# Fitting a nanobody to the loops of phosphomevalonate dehydratase

A surface that mixes charged and aliphatic side chains poses a double problem. A binder must cover the nonpolar groups closely enough to displace water, yet leave every charge either solvated or paired. The loops at this site on the small subunit of phosphomevalonate dehydratase, from the TACK group, form such a surface.

The target sequence is: MADVYRGRALVKGFAAGEVLISKEPISFFGDVDPDSGVIVKKGHELRGLSLSGKIFVFPYGIGSTVGSYIIYRLSKKGAAPSAIVNVQSEPIIVAGCVLAKIPLMDRLEVNPLEVLRSGYLVEVNCFKGELRVLSKKA

The starting nanobody (VHH) is: EVKLVESGGGLVQPGGSLRLSCAASGSISSFAILGWYRQTPGKQRDLVADIISIGRTAYGDSVKGRFTISRDNTKNTVYLQMNSLKPEDTAVYYCYGLDYDVNKYWGQGTQVTVSS

The two are predicted to dock like this:
């Protein structure tokens, strides 16, 4: 039985993949290696893990507007997330996802940080505004 | 099951050096991050040093410039070279790892005592 959650589709597209969740806000300028997608911030709970190819879930972006270009650079390097899900997105993330053509969803009817776990397999359908849990971590 | 086992702790005089080793029972390439934390009684574990899959390192502020972390994939071992040791470095040193499934691993700890 798969759970389906509705959300606001900010950047159109469809992706399926493994969830990676940061409970902390993300500054793409500084927290993420722009060539590999590896989270590099000292002390970050996910330090050493790559967001490349993941359904990357975090509450909101912070930091420099350069972060939009970091998201784009990740796309050009083949290291971008397959989709981004926020609690609520702000212009830096939206602009980056538009440039990189990364499906972006926010304002889900439930808090994604509470209902999703790293390792879940999900579909993010930004044509229908739906996130579907396909399987949970074993 | 992967285990992390520390060795190389002991008693050393101020200004001295020690090298800690952390051996993994599996491949260290299965870890996104490997590193060292230390703990004194009654305090939380503090970051000493770590190294991540892309080779970048991080150091705690009090040890930067004095300690060096490295890894040897062929020996499945991570090393902490500790130079210019101070009494404040006295602690139990723990090897730490995070694998790509976001599972955390801790070693049993090795005591380092810096005393004249």
């Amino acid at each position: 039985m798969a759970d389906v959650y509705r959300g606001r589709a900010l950047v159109k597209g469809f992706a399926a993949g493994e969830v990676l969740i940061s409970k902390e806000p993300i500054s793409f300028f500084g927290d993420v290696d722009p060539d590999s997608g590896v989270i590099v911030k000292k002390g970050h709970e996910l330090r050493g893990l790559s967001l490349s190819g993941k359904i990357f879930v975090f509450p909101y972006g912070i930091g420099s507007t350069v972060g939009s270009y970091i998201i784009y650079r990740l796309s050009k390097k083949g290291a971008a997330p397959s989709a981004i899900v926020n609690v609520q997105s702000e212009p830096i993330i939206v602009a980056g996802c538009v440039l990189a053509k990364i499906p972006l969803m926010d304002r889900l009817e439930v808090n994604p940080l509470e209902v999703l776990r790293s390792g879940y397999l999900v579909e993010v359908n930004c044509f229908k505004g739906e996130l579907r849990v396909l399987s949970k971590k074993a | 099951e992967v285990k992390l086992v520390e060795s190389g702790g002991g008693l050393v005089q101020p200004g001295g050096s020690l090298r800690l080793s952390c051996a993994a029972s599996g491949s260290i390439s299965s870890f996104a991050i490997l590193g060292w934390y230390r703990q004194t009684p009654g305090k939380q574990r503090d970051l000493v040093a770590d190294i991540i899959s892309i080779g970048r390192t991080a150091y705690g502020d009090s040890v930067k410039g004095r300690f060096t972390i490295s890894r040897d994939n062929t020996k499945n071992t991570v090393y902490l070279q500790m130079n210019s040791l101070k009494p404040e470095d006295t602690a139990v040193y723990y090897c730490y790892g995070l694998d790509y499934d976001v599972n955390k691993y801790w070693g049993q700890g090795t005591q380092v005592t810096v005393s004249s």

None of these binders has been made or assayed, so all structures and binding effects are computed predictions. Residues are numbered sequentially along each chain, not by an antibody convention.

In the starting model, binder I33, D50 and I52 surround target R47, with D50 forming a salt bridge. Binder A32, L98, Y100 and V102 gather around target L49. Target K42 meets binder L47, A58, Y59 and D61, while binder I54 and R56 reach toward target D33, V38 and V40. Each variant is built on and compared with the parent, meaning the best design so far. All mutations are in the binder.

## The CDR2 and CDR3 contacts

The first variant combines Y59->T and L98->I. In the parent, Y59 makes a backbone hydrogen bond with target K42, and L98 rests against target L49. Predicted affinity falls, and the parent is kept. T59 preserves the hydrogen bond, but I98 leaves target L49 and only grazes target E45. Moving the side chain's branch nearer the backbone probably spoils the nonpolar fit, although losing the tyrosine ring may also matter.

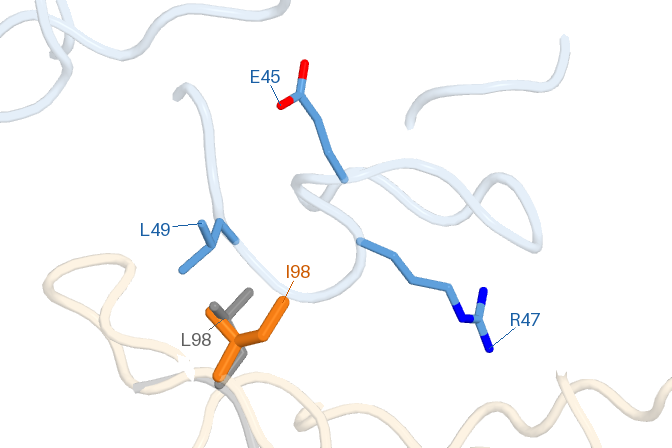
L98->I is shown with target E45, R47 and L49, with the old side chain gray, the new one orange and target residues blue. Throughout, dashed lines are the polar contacts of just the one model drawn; some don't hold up in repeat predictions, and the text doesn't count them.

Next come I54->G and R56->M. I54 lies against target D33 and V38, while R56 pairs with target D33 and covers target V40. The modelled interaction is essentially unchanged, so the parent stays. G54 has no stable contact, and M56 keeps target V40 but gives up the salt bridge. Elsewhere, binder L98 gains contact with target L46, and binder D101 is no longer near the like charge of target E18. These gains may offset the losses.

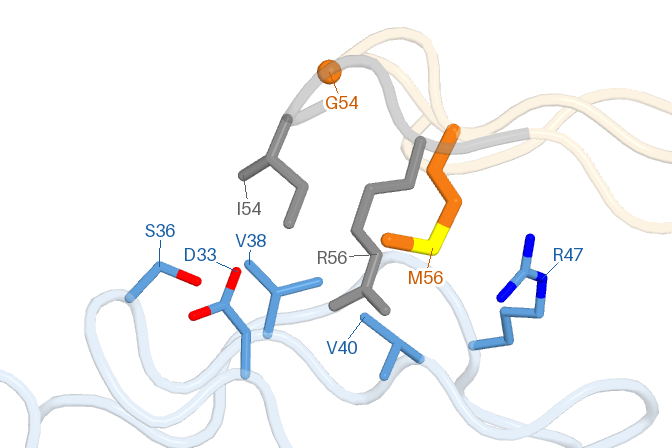
R56->M and I54->G are shown with target D33, S36, V38, V40 and R47.

Another variant pairs T57->E with D101->N. T57 only brushes target R47, whereas D101 makes a backbone hydrogen bond with target K137 and sits near target E18. Predicted affinity rises, and both mutations pass into a new parent. E57 still hardly meets target R47, and N101 has no lasting target contact. Removing a carboxylate near a glutamate could relieve repulsion, and E57 could attract the arginine from a distance, but the two effects are not separated.

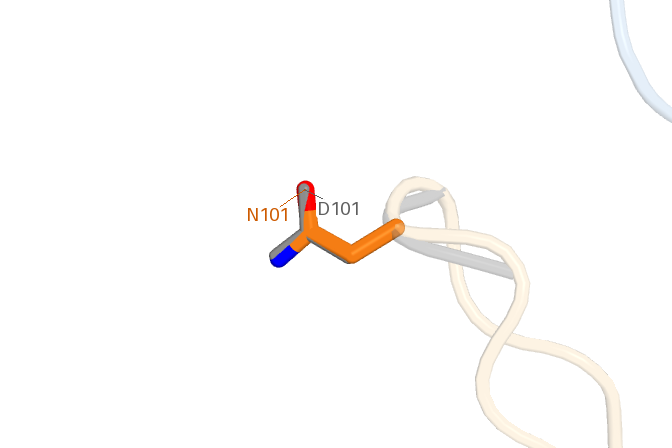
D101->N is shown, with no target residue near enough to draw.

On this parent, S53->R and L98->F replace a serine that skims target G48 and the leucine beside target L49. The modelled interaction gets much weaker, and neither mutation is kept. The variant cannot be placed reliably on the target, so its contacts are unknown. Both side chains grow, which makes crowding a plausible cause.

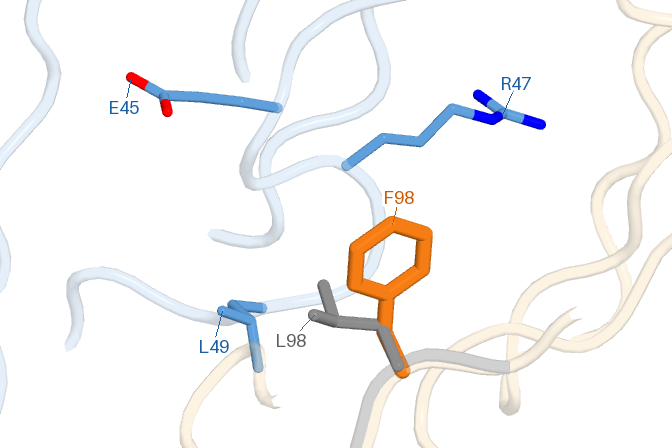
L98->F is overlaid on the parent's pose, with target E45, R47 and L49.

## The CDR2 face toward target V38 and K42

I54->M and A58->D alter the isoleucine next to target D33 and V38 and the alanine against target K42. This variant is far inferior by the score and is set aside. No dependable binding geometry emerges. An aspartate near a lysine looks attractive, but in a space that suits a methyl group it may lose its water without forming a good ion pair.

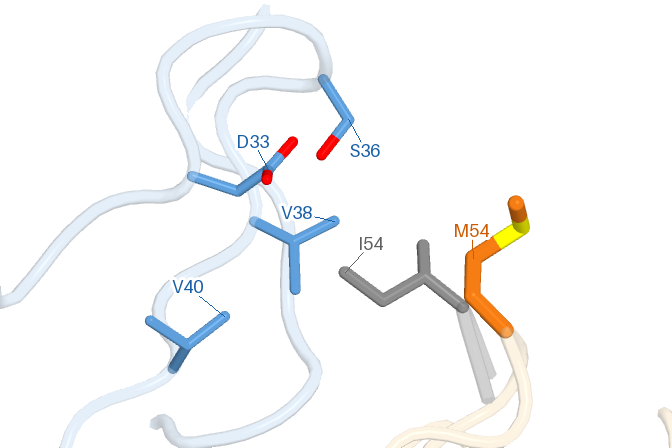
I54->M is overlaid on the parent's pose, with target D33, S36, V38 and V40.

The same positions, with the same target neighbours, now receive I54->L and A58->Y. Predicted affinity falls steeply, leaving the parent in place. Again the binder's placement is uncertain. Because position 54 has already accepted glycine in one combination, suspicion rests more on enlarging A58, though neither variant tests that alone.

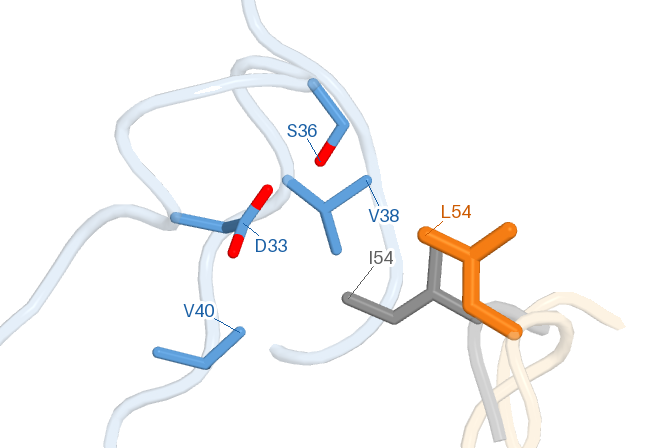
I54->L is overlaid on the parent's pose beside target D33, S36, V38 and V40.

I52->Y and I54->V change two nearby isoleucines, the first against target R47 and G48, the second against target D33 and V38. The modelled interaction becomes far weaker, and the pair is dropped. There is no trustworthy complex to inspect. A target glycine lets the binder approach the backbone closely, so a tyrosine ring at position 52 may lack room.

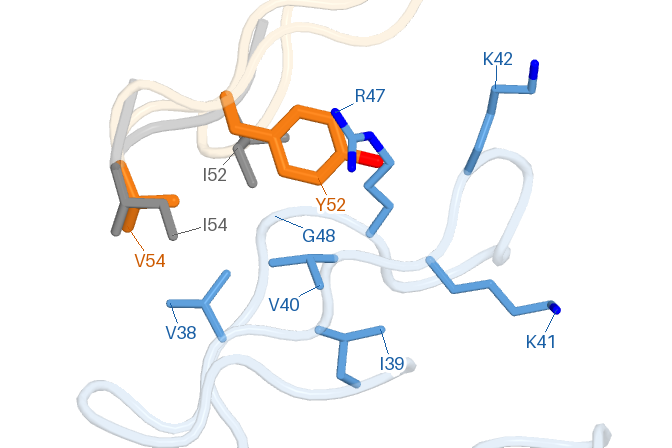
I52->Y and I54->V are overlaid on the parent's pose, with target V38, I39, V40, K41, K42, R47 and G48.

## Around target R47, G48 and L49

In CDR3, D99->M and Y100->L replace an aspartate at the fringe of target L49 and a tyrosine packed against it. Predicted affinity falls sharply, and the parent stands. The model settles on no clear binding mode. Adding aliphatic groups near a leucine is evidently not enough: the flat ring may supply a needed shape, or the aspartate may help to organize the loop.

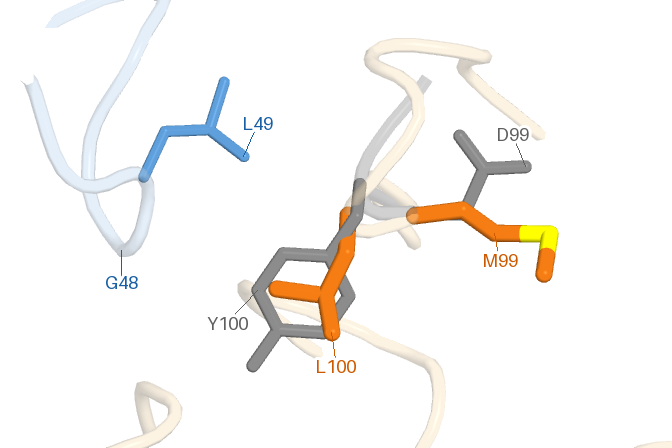
Y100->L and D99->M are shown with target G48 and L49.

A32->N accompanies L98->F in the next variant. A32 sits against target G48 and L49, and L98 also contacts that target leucine. By the score the variant is far inferior, so it is discarded. Its contacts cannot be assigned with confidence. Phenylalanine at position 98 has now appeared in two large losses, suggesting a poor fit, although a polar amide in place of A32 could also be costly.

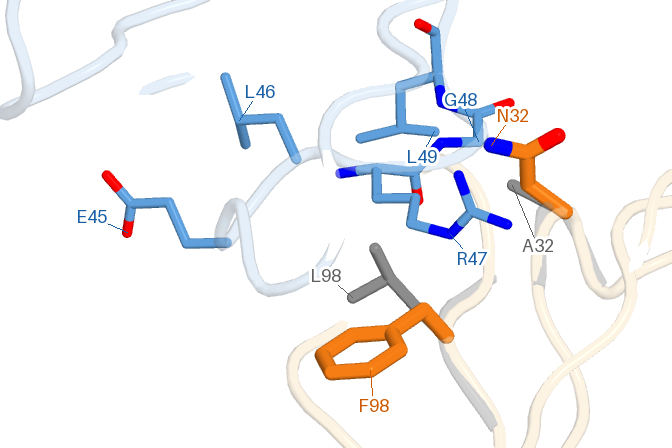
A32->N and L98->F are overlaid on the parent's pose, with target E45, L46, R47, G48 and L49.

D50->Y and I52->W introduce two aromatic rings. D50 both packs and pairs with target R47, while I52 covers target R47 and G48. The modelled interaction gets much weaker, and the parent is retained. No reliable arrangement is found. Rings can stack on arginine, but here they probably crowd it while removing its counter-charge.

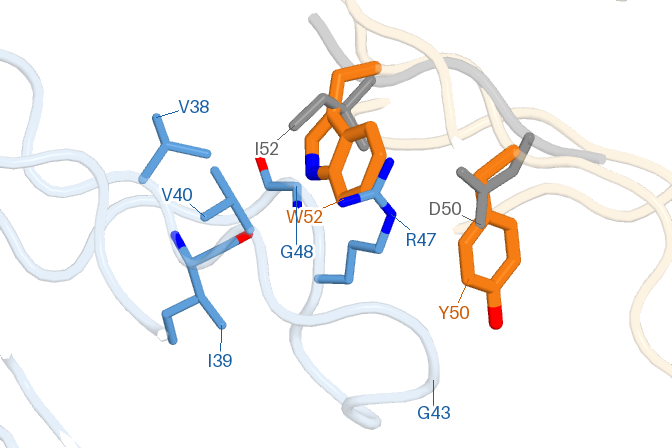
I52->W and D50->Y are overlaid on the parent's pose, with target V38, I39, V40, G43, R47 and G48.

I52->V shortens the side chain against target R47 and G48, while E57->T restores threonine at the edge of target R47. Predicted affinity falls a long way, and neither change is adopted. Both new residues keep the same partners, so the contacts do not explain the loss.

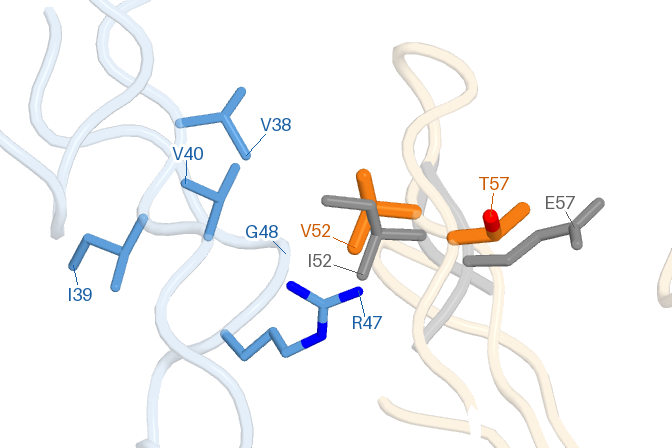
I52->V and E57->T are shown with target V38, I39, V40, R47 and G48.

I52->V is then paired with N101->S, at a position with no stable target partner. This variant is also far inferior by the score and is not kept. V52 still meets target R47 and G48, and S101 remains free, but binder Y100 loses target L49. The shared valine suggests that one carbon at position 52 matters. However, each variant also alters one of the two previously adopted mutations.

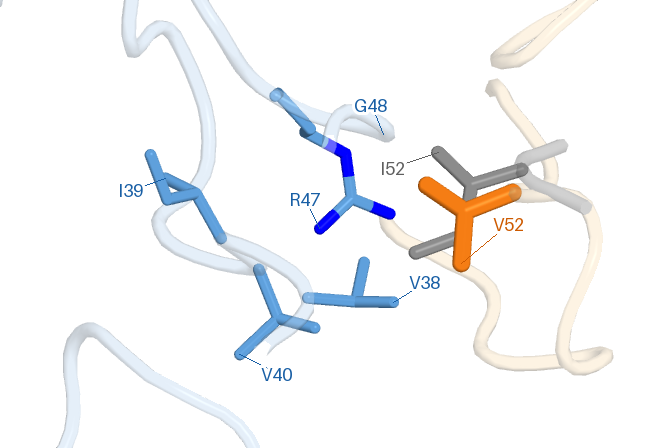
I52->V is shown with target V38, I39, V40, R47 and G48.

## The CDR2 tip and its neighbours

R56->Q and D99->I replace an arginine that, in this parent, lies on target V40 and an aspartate that grazes target L49. The modelled interaction gets far weaker, so the parent remains. No credible pose is available to explain why. Both variants that make D99 hydrophobic fare badly, hinting at a role in loop shape or solvation.

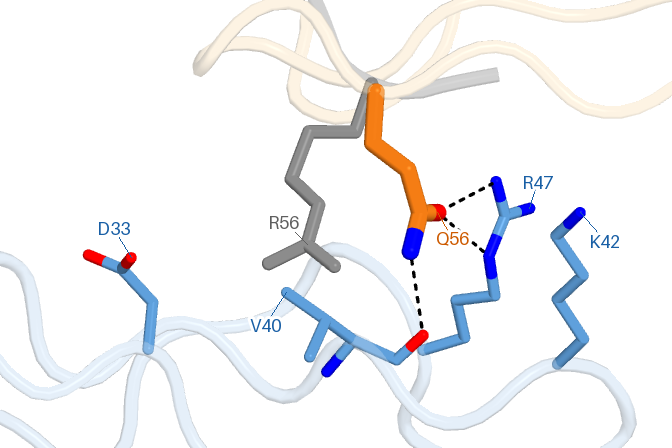
R56->Q is shown with target D33, V40, K42 and R47.

I33->V and I54->T act on the isoleucine against target R47 and the one against target D33 and V38. Predicted affinity rises, and this variant becomes the parent. V33 retains target R47, T54 makes no persistent contact, and binder V102 gains contact with target S118. A small polar residue may suit the neighbourhood of an aspartate better than isoleucine does, or V33 may let the binder settle differently. Neither mutation can be credited alone.

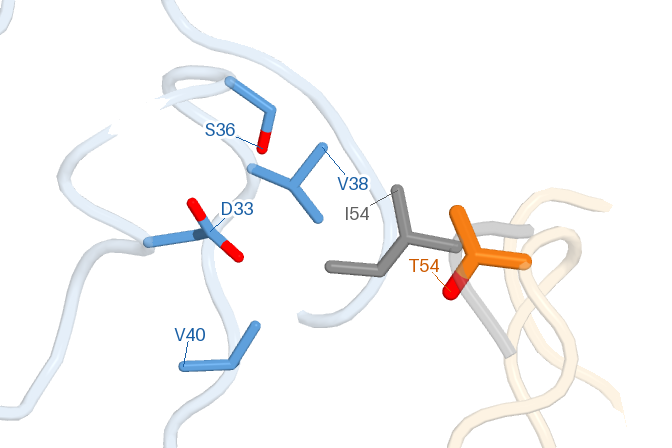
I54->T is shown with target D33, S36, V38 and V40.

T54->I and R56->L follow. T54 is free of steady contacts, while R56 covers target V40 close to the like charge of target R47. The result is far inferior by the score, and the parent is unchanged. The bound position is now indeterminate. Methionine at 56 was tolerated alongside glycine at 54, so the trouble may lie in having two branched hydrophobic groups here more than in losing the charge.

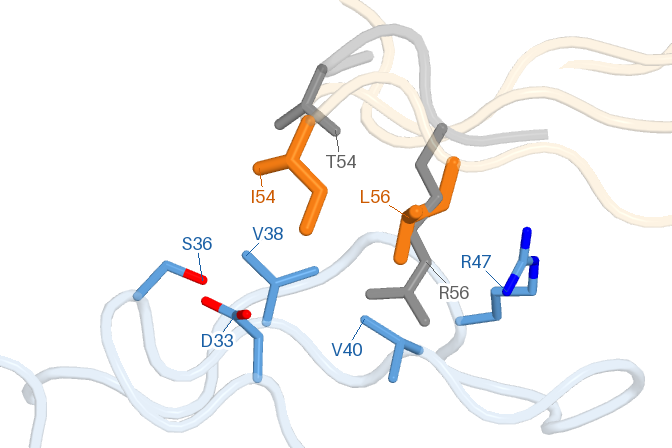
R56->L and T54->I are shown with target D33, S36, V38, V40 and R47.

## The side chain and backbone of target R47

R56->I replaces the same arginine, and L98->K replaces a leucine that now contacts target L46 and L49. The modelled interaction gets weaker, and the parent is kept. I56 holds target V40 and adds a backbone hydrogen bond with target R47, while K98 bonds to the backbone of target E45 and R47. However, the leucine's packing disappears, and binder V102 loses target L49 and S118. The new hydrogen bonds apparently fail to repay the lost packing and the cost of desolvating lysine.

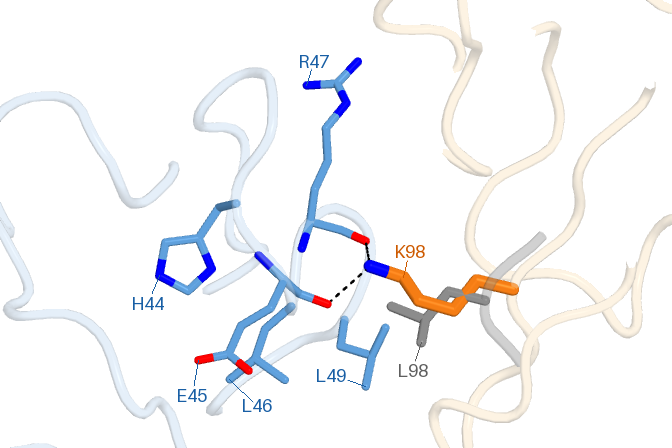
L98->K is shown with target H44, E45, L46, R47 and L49.

D50->N and R56->I neutralize both the salt-bridge partner of target R47 and the arginine over target V40. Predicted affinity falls greatly, and the variant is rejected. It has no well-defined pose. Since I56 allowed a defined complex in the preceding variant, D50->N is the likelier cause. Asparagine is about the size of aspartate, which points to the importance of the charge.

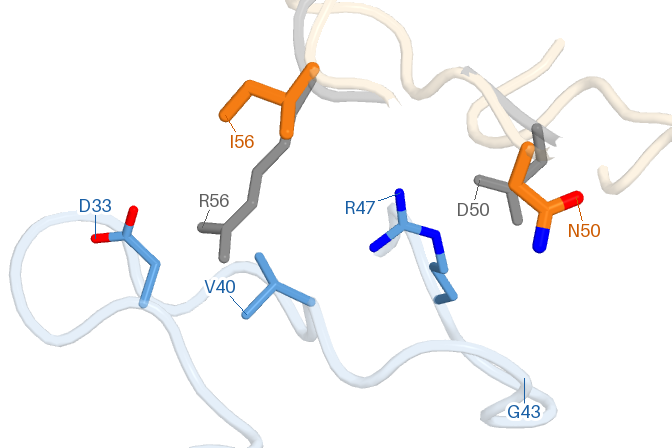
R56->I and D50->N are overlaid on the parent's pose, with target D33, V40, G43 and R47.

A32->F and D50->W replace the alanine against target G48 and L49 and the aspartate paired with target R47. The modelled interaction becomes much weaker, and neither is carried forward. The prediction offers no secure placement. Added bulk and loss of the ion pair are both plausible causes.

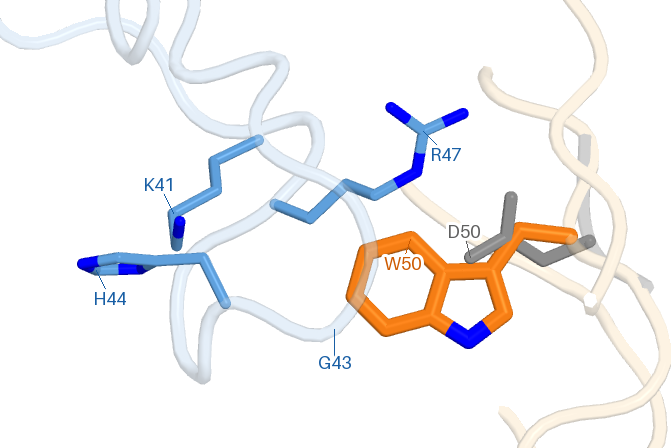
D50->W is overlaid on the parent's pose, with target K41, G43, H44 and R47.

## The interface as a whole

The best design carries I33->V, I54->T, T57->E and D101->N. It is far superior to the starting nanobody by the score, and its interface is predicted with confidence.

Its sequence is: EVKLVESGGGLVQPGGSLRLSCAASGSISSFAVLGWYRQTPGKQRDLVADIISTGREAYGDSVKGRFTISRDNTKNTVYLQMNSLKPEDTAVYYCYGLDYNVNKYWGQGTQVTVSS

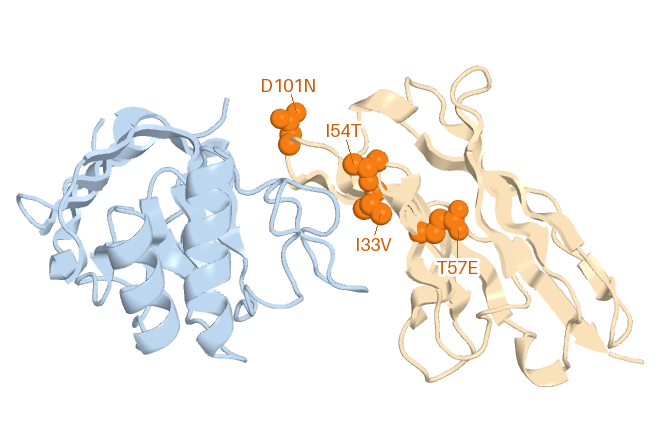
The whole final complex is shown with the target pale blue, the binder pale orange and side chains that differ from the start as orange spheres.

The predictions favor a binder organized around three target side chains, though paired mutations leave individual preferences as inferences. Target R47 is best met by a carboxylate at binder position 50, with isoleucine at 52 and a compact aliphatic residue at 33. Target L49 suits a nonpolar cradle of binder A32, L98, Y100 and V102. Target K42 is held by binder L47, a small A58, a backbone hydrogen bond with Y59 and a salt bridge with D61, although L47 and D61 are never varied.

At the binder's margins, the predictions favor threonine at 54, glutamate at 57 and a neutral amide at 101. They disfavor bulky replacements at 32, 50, 52 and 58, shortening I52, neutralizing D50, making D99 hydrophobic, and trading the packing of L98 for polar contacts.